# Reshaping a minibinder against an actinomycete polyketide cyclase family protein

A phenylalanine sits in a short loop between two strands of the target, a protein of the polyketide cyclase/dehydrase and lipid transport family from Actinomycetes. All structures and binding outcomes described here are computed, and none has been measured.

Target sequence: MQDVEVRRHVAAPVERVWELATDLEGAPRVVSGIESVEVLTPGPFAVGTRWRETRRIFGRSATEEMTVTAVEPHRSYTTEASGPGVRYVSGFAFAPSAGGGTDVTASFGAEPTTTVARVLGALTAPLGRRAIAKALAQDVADIATAAERG

Starting 94-residue minibinder: GPSRPSHFAVFYQLVYEAFNEGADALERGEDPKTVLTAFKTKVIAIARAMADDDDDDDDDEDEDDRDEALDALQRLFDNGNYGELLALISSARR

This is the structural model for those sequences.
């Protein structure tokens, strides 16, 4: 289930944008919201890759463990994470643009797995969607800035 | 980045903590209406803090949507069935 989607054109080749988006260890230097990343699995970015990602939000350090659940190289990937009674699904898609560059689509959805999560999510969903859209747009803008510099 | 859920996860975590405080208060025998009012007040405060972080938008349409979302949340709490919320709090601790 997808709650939020943002789109952005990036003036850089898809290979460059993909490399920046999937460089987990480099993410704290590129994505302004990421404080640190701890990669948990060996090997290249692939299905089954896991990492811990820490962001500072509202003066709190929040750490999420992410798992890659789908990859089409240079085209898309999907990641999942968990919270209390909720499963988060995120995606990035990359398409060459007709005039050059790359069209990036970033998406996020929360799937409640308990009655409490369903009710709390429903009570707060409109504000949650807005905050997520802004955060996704910032992440994509940071990647775009880094890609366009190269 | 590789992660998208962190802002939602922080918001949800704060709301979940407020929910647990309410459940604890009910278990101590505190007045249910007082507990629900405190929970509602905390959720609205968290929501307003998130909205203030987003206030720098130039788009008038975004501002209207934010105000509409805050109003909808307030109306849900004002018109909410306290009995249903209390039952949810009690049952979720299982």
């Amino acid at each position: 289930m997808q709650d939020v989607e943002v789109r952005r054109h990036v003036a850089a080749p898809v290979e460059r944008v993909w490399e920046l988006a999937t460089d987990l260890e480099g993410a704290p230097r590129v994505v302004s919201g990421i404080e640190s990343v701890e990669v948990l699995t060996p090997g290249p970015f692939a299905v089954g890759t896991r990492w811990r990602e820490t962001r500072r939000i509202f003066g709190r350090s929040a750490t999420e463990e992410m798992t890659v659940t789908a990859v089409e190289p240079h085209r898309s990937y999907t990641t999942e994470a968990s919270g209390p009674g909720v499963r988060y699904v995120s995606g990035f898609a990359f398409a060459p643009s007709a005039g050059g560059g790359t069209d990036v689509t970033a998406s996020f959805g929360a799937e409640p797995t308990t009655t409490v999560a369903r009710v709390l999510g429903a009570l707060t969903a409109p504000l949650g969607r807005r905050a997520i859209a802004k955060a996704l747009a910032q992440d994509v803008a940071d990647i775009a800035t880094a890609a366009e510099r190269g | 980045g590789p992660s998208r859920p962190s802002h939602f996860a922080v918001f949800y975590q704060l709301v979940y903590e407020a929910f647990n405080e309410g459940a604890d208060a009910l278990e101590r025998g505190e007045d249910p209406k007082t507990v629900l009012t405190a929970f509602k007040t905390k959720v609205i405060a968290i929501a307003r803090a998130m909205a203030d972080d987003d206030d720098d938008d130039d788009d008038d349409e975004d501002e209207d949507d934010r105000d509409e979302a805050l109003d909808a949340l307030q109306r849900l709490f004002d018109n909410g069935n306290y009995g249903e919320l209390l039952a949810l709090i009690s049952s979720a601790r299982r």

The starting design has no reliably predicted binding mode. Each round makes substitutions in the running best. Residues belong to the binder unless labelled as the target's.

## Round 1: p.Arg4Ser + p.Leu73Ile

The p.Arg4Ser + p.Leu73Ile mutation greatly boosts predicted affinity for the target. A defined complex emerges, with Ser4, in the N-terminal loop, grazing target Met66 and Ile132, and Ile73, in helix 3, resting on target Pro126. A small serine may fit where a long, charged arginine cannot, but neither substitution is tested alone. Both are carried forward.

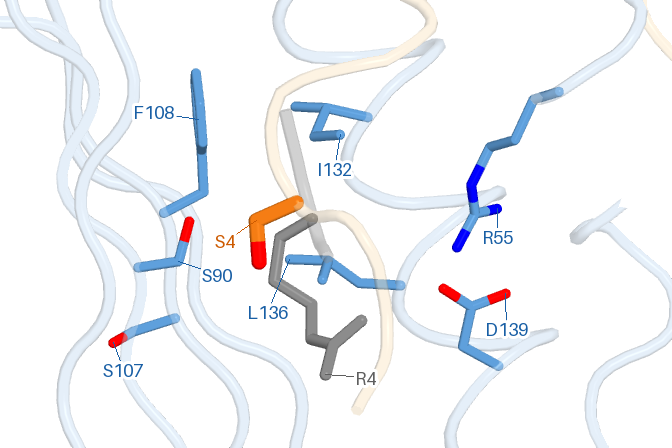
The p.Arg4Ser substitution near target Arg55, Ile132 and Leu136, with the old side chain gray, the new one orange and target residues blue. The close-ups each come from a single predicted structure, whose polar contacts are dashed; a bond that most other predictions lack is treated as absent in the text.

## Round 2: p.Asp62Val + p.Ala69Leu + p.Leu88Tyr

Our model suggests that p.Asp62Val + p.Ala69Leu + p.Leu88Tyr severely hinders recognition of the target. In the running best, Asp62 makes a backbone hydrogen bond with target Arg130, Ala69 fits against target Pro126 and Leu127, and Leu88, in helix 4, meets target Thr115, Val116 and Val119. The variant has no dependable placement, perhaps because larger side chains crowd these surfaces, and is discarded.

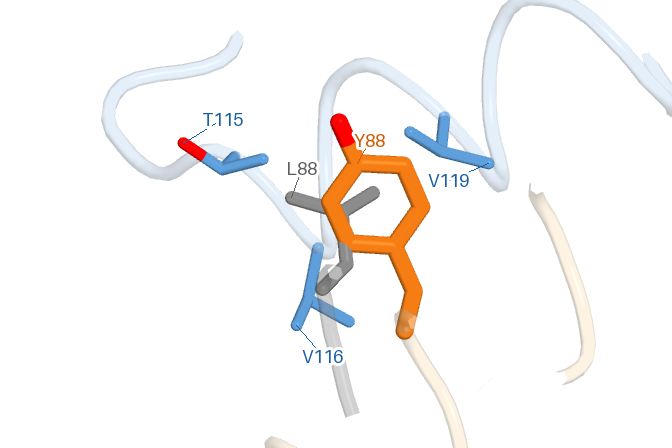
The p.Leu88Tyr substitution beside target Thr115, Val116 and Val119.

## Round 3: p.Tyr12Asp + p.Arg66Leu + p.Ala92Leu

Relative to the running best, p.Tyr12Asp + p.Arg66Leu + p.Ala92Leu gives a far poorer predicted binder. Tyr12, in helix 1, normally hydrogen-bonds to the backbone of target Pro84 and lies among target Val86, Ala117 and Leu120. Arg66 leans on target Arg130, while Ala92 has no persistent contact. The defined complex disappears, plausibly because aspartate brings charge into a nonpolar patch. The set is dropped.

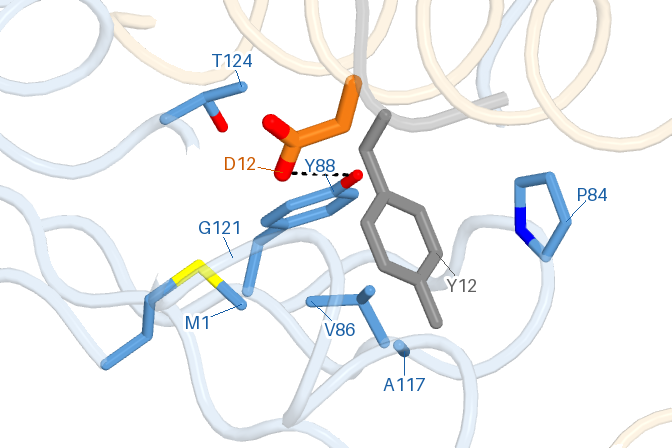
The p.Tyr12Asp substitution near target Pro84, Val86 and Ala117.

## Round 4: p.Gly1Leu + p.Asp62Gln + p.Leu76Met

Binding-wise, the p.Gly1Leu + p.Asp62Gln + p.Leu76Met variant is predicted to be essentially unchanged. Leu1 turns glycine's faint contacts into packing against target Ala21, Ala27 and Val31. Gln62 keeps the backbone bond with target Arg130 and adds a hydrogen bond to target Lys134. Met76 extends from target Leu123 to Ala122. These extra contacts bring no clear advantage, so the running best stands.

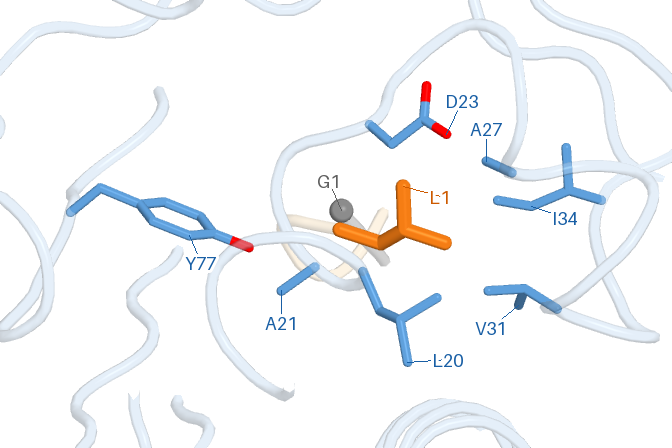
The p.Gly1Leu substitution among target Ala21, Ala27, Val31 and Tyr77.

## Round 5: p.Ser6Leu + p.Tyr16Pro

The modelled grip of the p.Ser6Leu + p.Tyr16Pro variant loosens drastically. Both positions lie in helix 1, where Ser6 touches target Arg55 and Tyr16 covers target Pro84 and Leu120. Proline removes the aromatic ring and cannot donate a helical hydrogen bond, which may explain why no reliable complex forms. Neither substitution is kept.

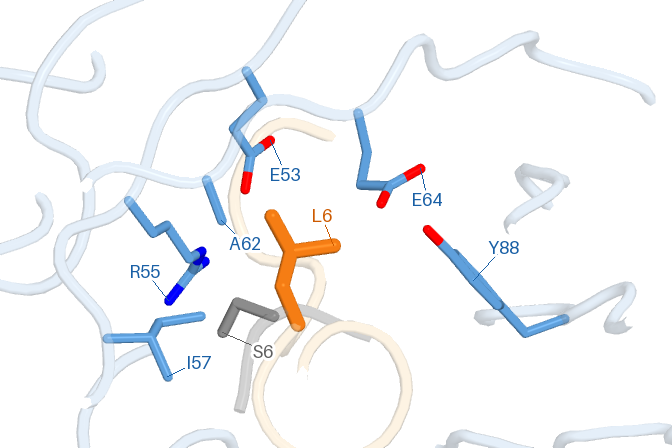
The p.Ser6Leu substitution near target Arg55, Ile57 and Glu64.

## Round 6: p.Tyr16His + p.Ile73Ala + p.Phe77Glu

Binding is evaluated for p.Tyr16His + p.Ile73Ala + p.Phe77Glu, which hurts it badly in the model. Tyr16 on target Pro84 and Leu120, Ile73 on target Pro126, and Phe77 on target Leu123 all cover nonpolar surface. Their replacements are smaller or more polar, a likely reason the binder no longer settles into place. The variant is rejected.

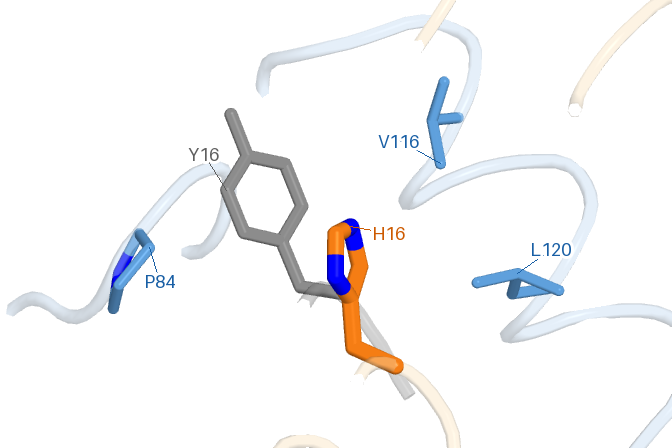
The p.Tyr16His substitution beside target Pro84, Val116 and Leu120.

## Round 7: p.Ser3Val + p.Phe8Tyr + p.Asp65Glu

The p.Ser3Val + p.Phe8Tyr + p.Asp65Glu mutation boosts predicted affinity. Ser3 only brushes the target, whereas Val3 nestles against target Ser90, Gly91, Phe92 and Leu136. Tyr8 retains phenylalanine's contacts, including target Tyr88 and Phe108, and adds target Thr124 and Ile132. Glu65 draws back from target Arg130. Fuller burial near the N-terminus may account for the gain, and all three are carried forward.

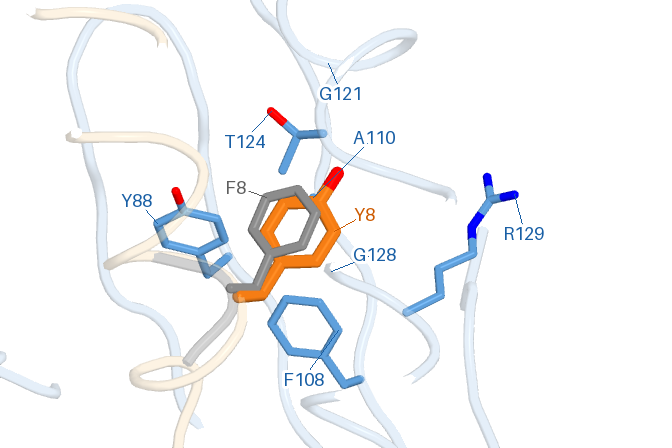
The p.Phe8Tyr substitution among target Tyr88, Phe108 and Thr124.

## Round 8: p.Ala9Lys + p.Tyr12Phe + p.Asp54Ile

Our model suggests that p.Ala9Lys + p.Tyr12Phe + p.Asp54Ile hinders recognition. Lys9 stays against target Tyr88 and gains a salt bridge with target Glu64. However, Phe12 lacks the hydroxyl that bonds to target Pro84, and Ile54, in helix 2, trades salt bridges with target Arg130 and Lys134 for contact with target Ala131. The polar losses may outweigh the new bridge. The running best stays.

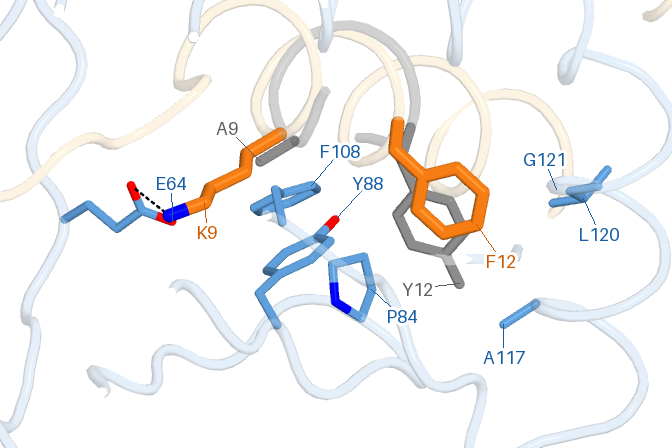
The p.Tyr12Phe and p.Ala9Lys substitutions near target Glu64, Pro84 and Tyr88.

## Round 9: p.Ser6Gly + p.Ala9Lys + p.Leu76Phe

Relative to the running best, p.Ser6Gly + p.Ala9Lys + p.Leu76Phe gives a roughly equivalent predicted binder. Position 6 remains at the fringe, Phe76 meets target Leu123 as leucine does, and Lys9 again pairs with target Glu64. Lysine's tolerance here suggests that the previous decline comes from position 12 or 54. Nothing is adopted.

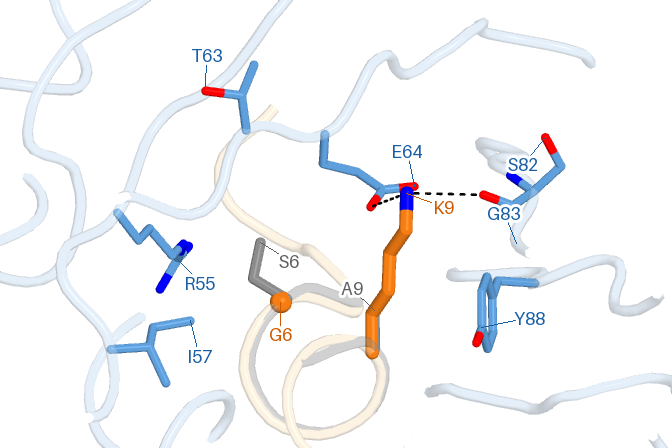
The p.Ala9Lys and p.Ser6Gly substitutions near target Ile57, Glu64 and Tyr88.

## Round 10: p.Met50Phe + p.Leu76Phe

Binding-wise, the p.Met50Phe + p.Leu76Phe variant is improved in the model. Met50, in helix 2, only skims target Phe58, the loop phenylalanine, and target Leu127 and Ala131; Phe50 sits firmly against them. Phe76 spans target Ala122 and Leu123. Since Phe76 brought no net gain in round 9, the ring at position 50 is the likelier contributor, although its companions there differed. Both are carried forward.

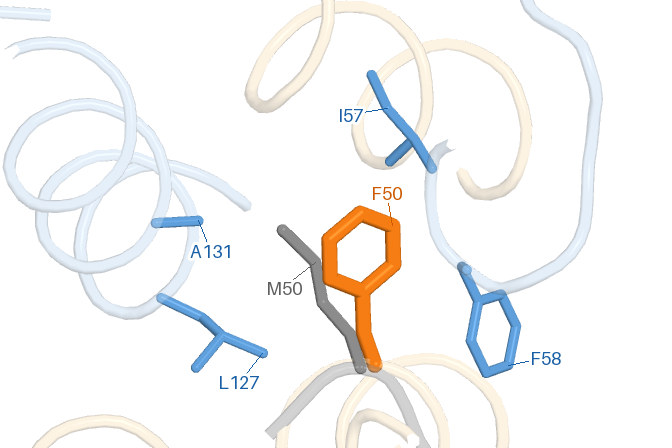
The p.Met50Phe substitution beside target Phe58, Leu127 and Ala131.

## Round 11: p.Tyr12Val + p.Leu70Phe

The predicted grip of the p.Tyr12Val + p.Leu70Phe variant loosens sharply, leaving no trustworthy placement. Valine has neither tyrosine's reach across the nonpolar patch nor its hydroxyl for target Pro84. Leu70, in helix 3, only grazes target Leu127, and a ring there might disturb the binder's own packing. The pair is discarded.

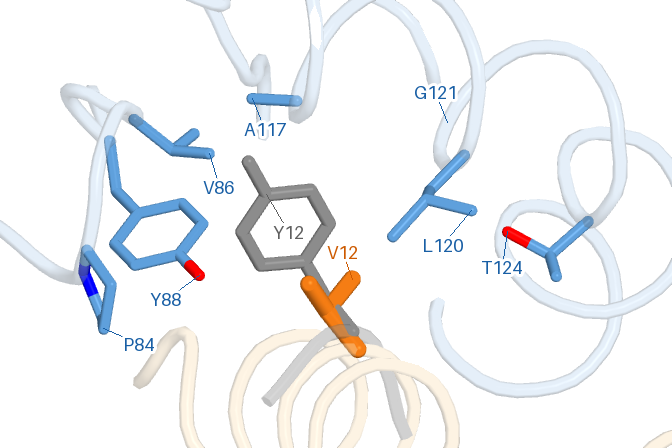
The p.Tyr12Val substitution near target Pro84, Val86 and Leu120.

## Round 12: p.Ser4Gly + p.Phe50Tyr + p.Phe76Tyr

Binding is evaluated for p.Ser4Gly + p.Phe50Tyr + p.Phe76Tyr, which is predicted to hurt it. Gly4 weakens the contact with target Arg55, Tyr50 keeps phenylalanine's partners, and Tyr76 holds target Leu123 but loses Ala122. Hydroxyls may be costly on these nonpolar surfaces, or glycine may make the loop too flexible. None is retained.

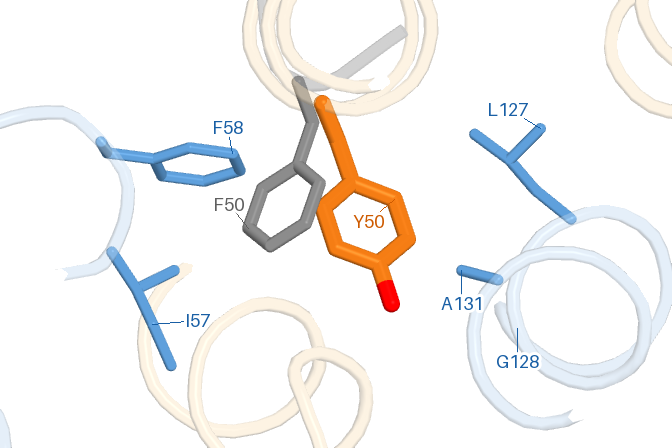
The p.Phe50Tyr substitution beside target Phe58, Leu127 and Ala131.

## Round 13: p.Leu26Ile + p.Phe39Tyr + p.Glu84Val

The p.Leu26Ile + p.Phe39Tyr + p.Glu84Val mutation boosts computed affinity. Position 26, in helix 1, remains without lasting target contact. Tyr39, in helix 2, touches target Leu123 more lightly than phenylalanine, and Val84, in helix 4, grazes target Val119 as glutamate does. Tyr16 newly reaches target Val116, but the contacts do not clearly explain the gain. All three are carried forward.

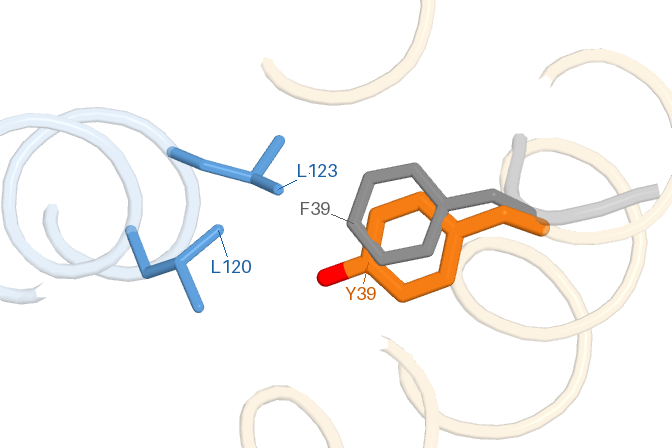
The p.Phe39Tyr substitution near target Leu120 and Leu123.

## Round 14: p.Asp54Glu + p.Phe76Ala

Our model suggests that p.Asp54Glu + p.Phe76Ala hinders recognition. Glu54 preserves the salt bridge with target Arg130. Phe76 by now covers target Val119, Ala122 and Leu123, whereas alanine scarcely reaches Leu123, so lost nonpolar contact is the likelier cause. The running best stands.

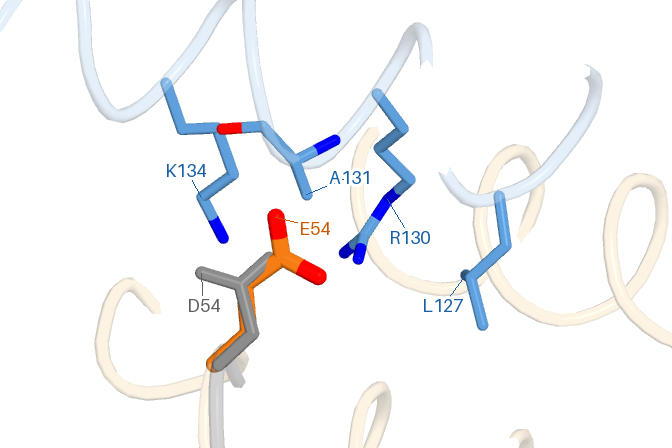
The p.Asp54Glu substitution near target Arg130, Ala131 and Lys134.

## Round 15: p.Ser4Asn + p.Tyr8Phe + p.Glu65Gln

Relative to the running best, p.Ser4Asn + p.Tyr8Phe + p.Glu65Gln gives about the same predicted binding. Asn4 adds a hydrogen bond to target Glu53, while Phe8 loses one to target Thr124 but stays against target Tyr88 and Phe108. Position 65 remains peripheral. Either these effects cancel or the hydroxyl at position 8 matters little. The set is not adopted.

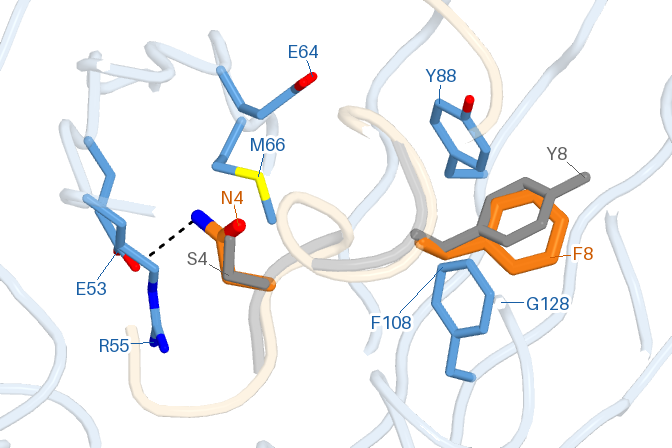
The p.Tyr8Phe and p.Ser4Asn substitutions near target Glu53, Tyr88 and Phe108.

## Round 16: p.Gly1Glu + p.Ala51Arg + p.Phe76Leu

Binding-wise, the p.Gly1Glu + p.Ala51Arg + p.Phe76Leu variant is predicted to be severely impaired. Glu1 gains backbone hydrogen bonds but brings charge among target Leu24, Ala27 and Ile34. Arg51, in helix 2, loses alanine's contact with target Leu127, and Leu76 retains only target Leu123. Asp62 also loses its salt bridges with target Arg130 and Lys134, perhaps because the new arginine disturbs that region. The variant is rejected.

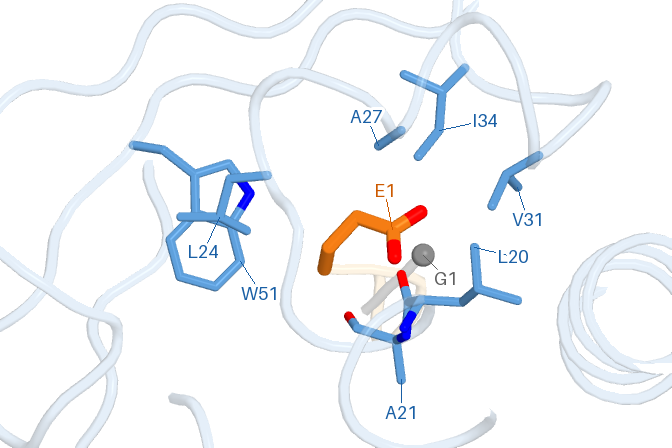
The p.Gly1Glu substitution among target Leu24, Ala27 and Ile34.

## The final design

The round 13 design is the overall best, with far better predicted binding than the start. It carries p.Ser3Val + p.Arg4Ser + p.Phe8Tyr + p.Leu26Ile + p.Phe39Tyr + p.Met50Phe + p.Asp65Glu + p.Leu73Ile + p.Leu76Phe + p.Glu84Val.

Final sequence: GPVSPSHYAVFYQLVYEAFNEGADAIERGEDPKTVLTAYKTKVIAIARAFADDDDDDDDDEDEDERDEALDAIQRFFDNGNYGVLLALISSARR

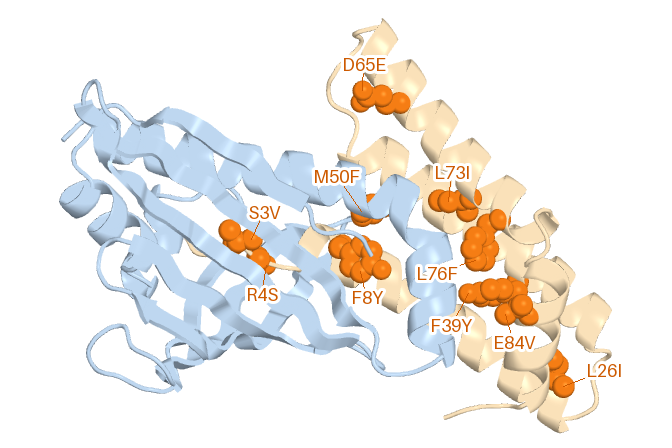
The final complex, with the target pale blue, the binder pale orange and side chains that differ from the start as orange spheres.

## What this target wants

Because substitutions arrive in groups, preferences at single positions remain inferences. Near the N-terminus, the predictions favor valine at position 3 against target Phe92 and Leu136, a small polar residue at 4, and an aromatic ring at 8 against target Tyr88 and Phe108. They favor tyrosines at 12 and 16 beside target Pro84 and Leu120, with Tyr12 supplying a hydrogen bond.

The target's helical stretch from Val116 to Ala131 is best matched by nonpolar side chains: Phe50, which also meets target Phe58, together with Ile73, Phe76, Phe77 and Leu88, and small alanines at 51 and 69. Asp54 and Asp62 complement target Arg130 and Lys134, although glutamine is tolerated at 62.

The predictions argue against charge on the nonpolar patches, proline within helix 1, bulk at the close-fitting alanines, and shrinking the interface's aromatic side chains.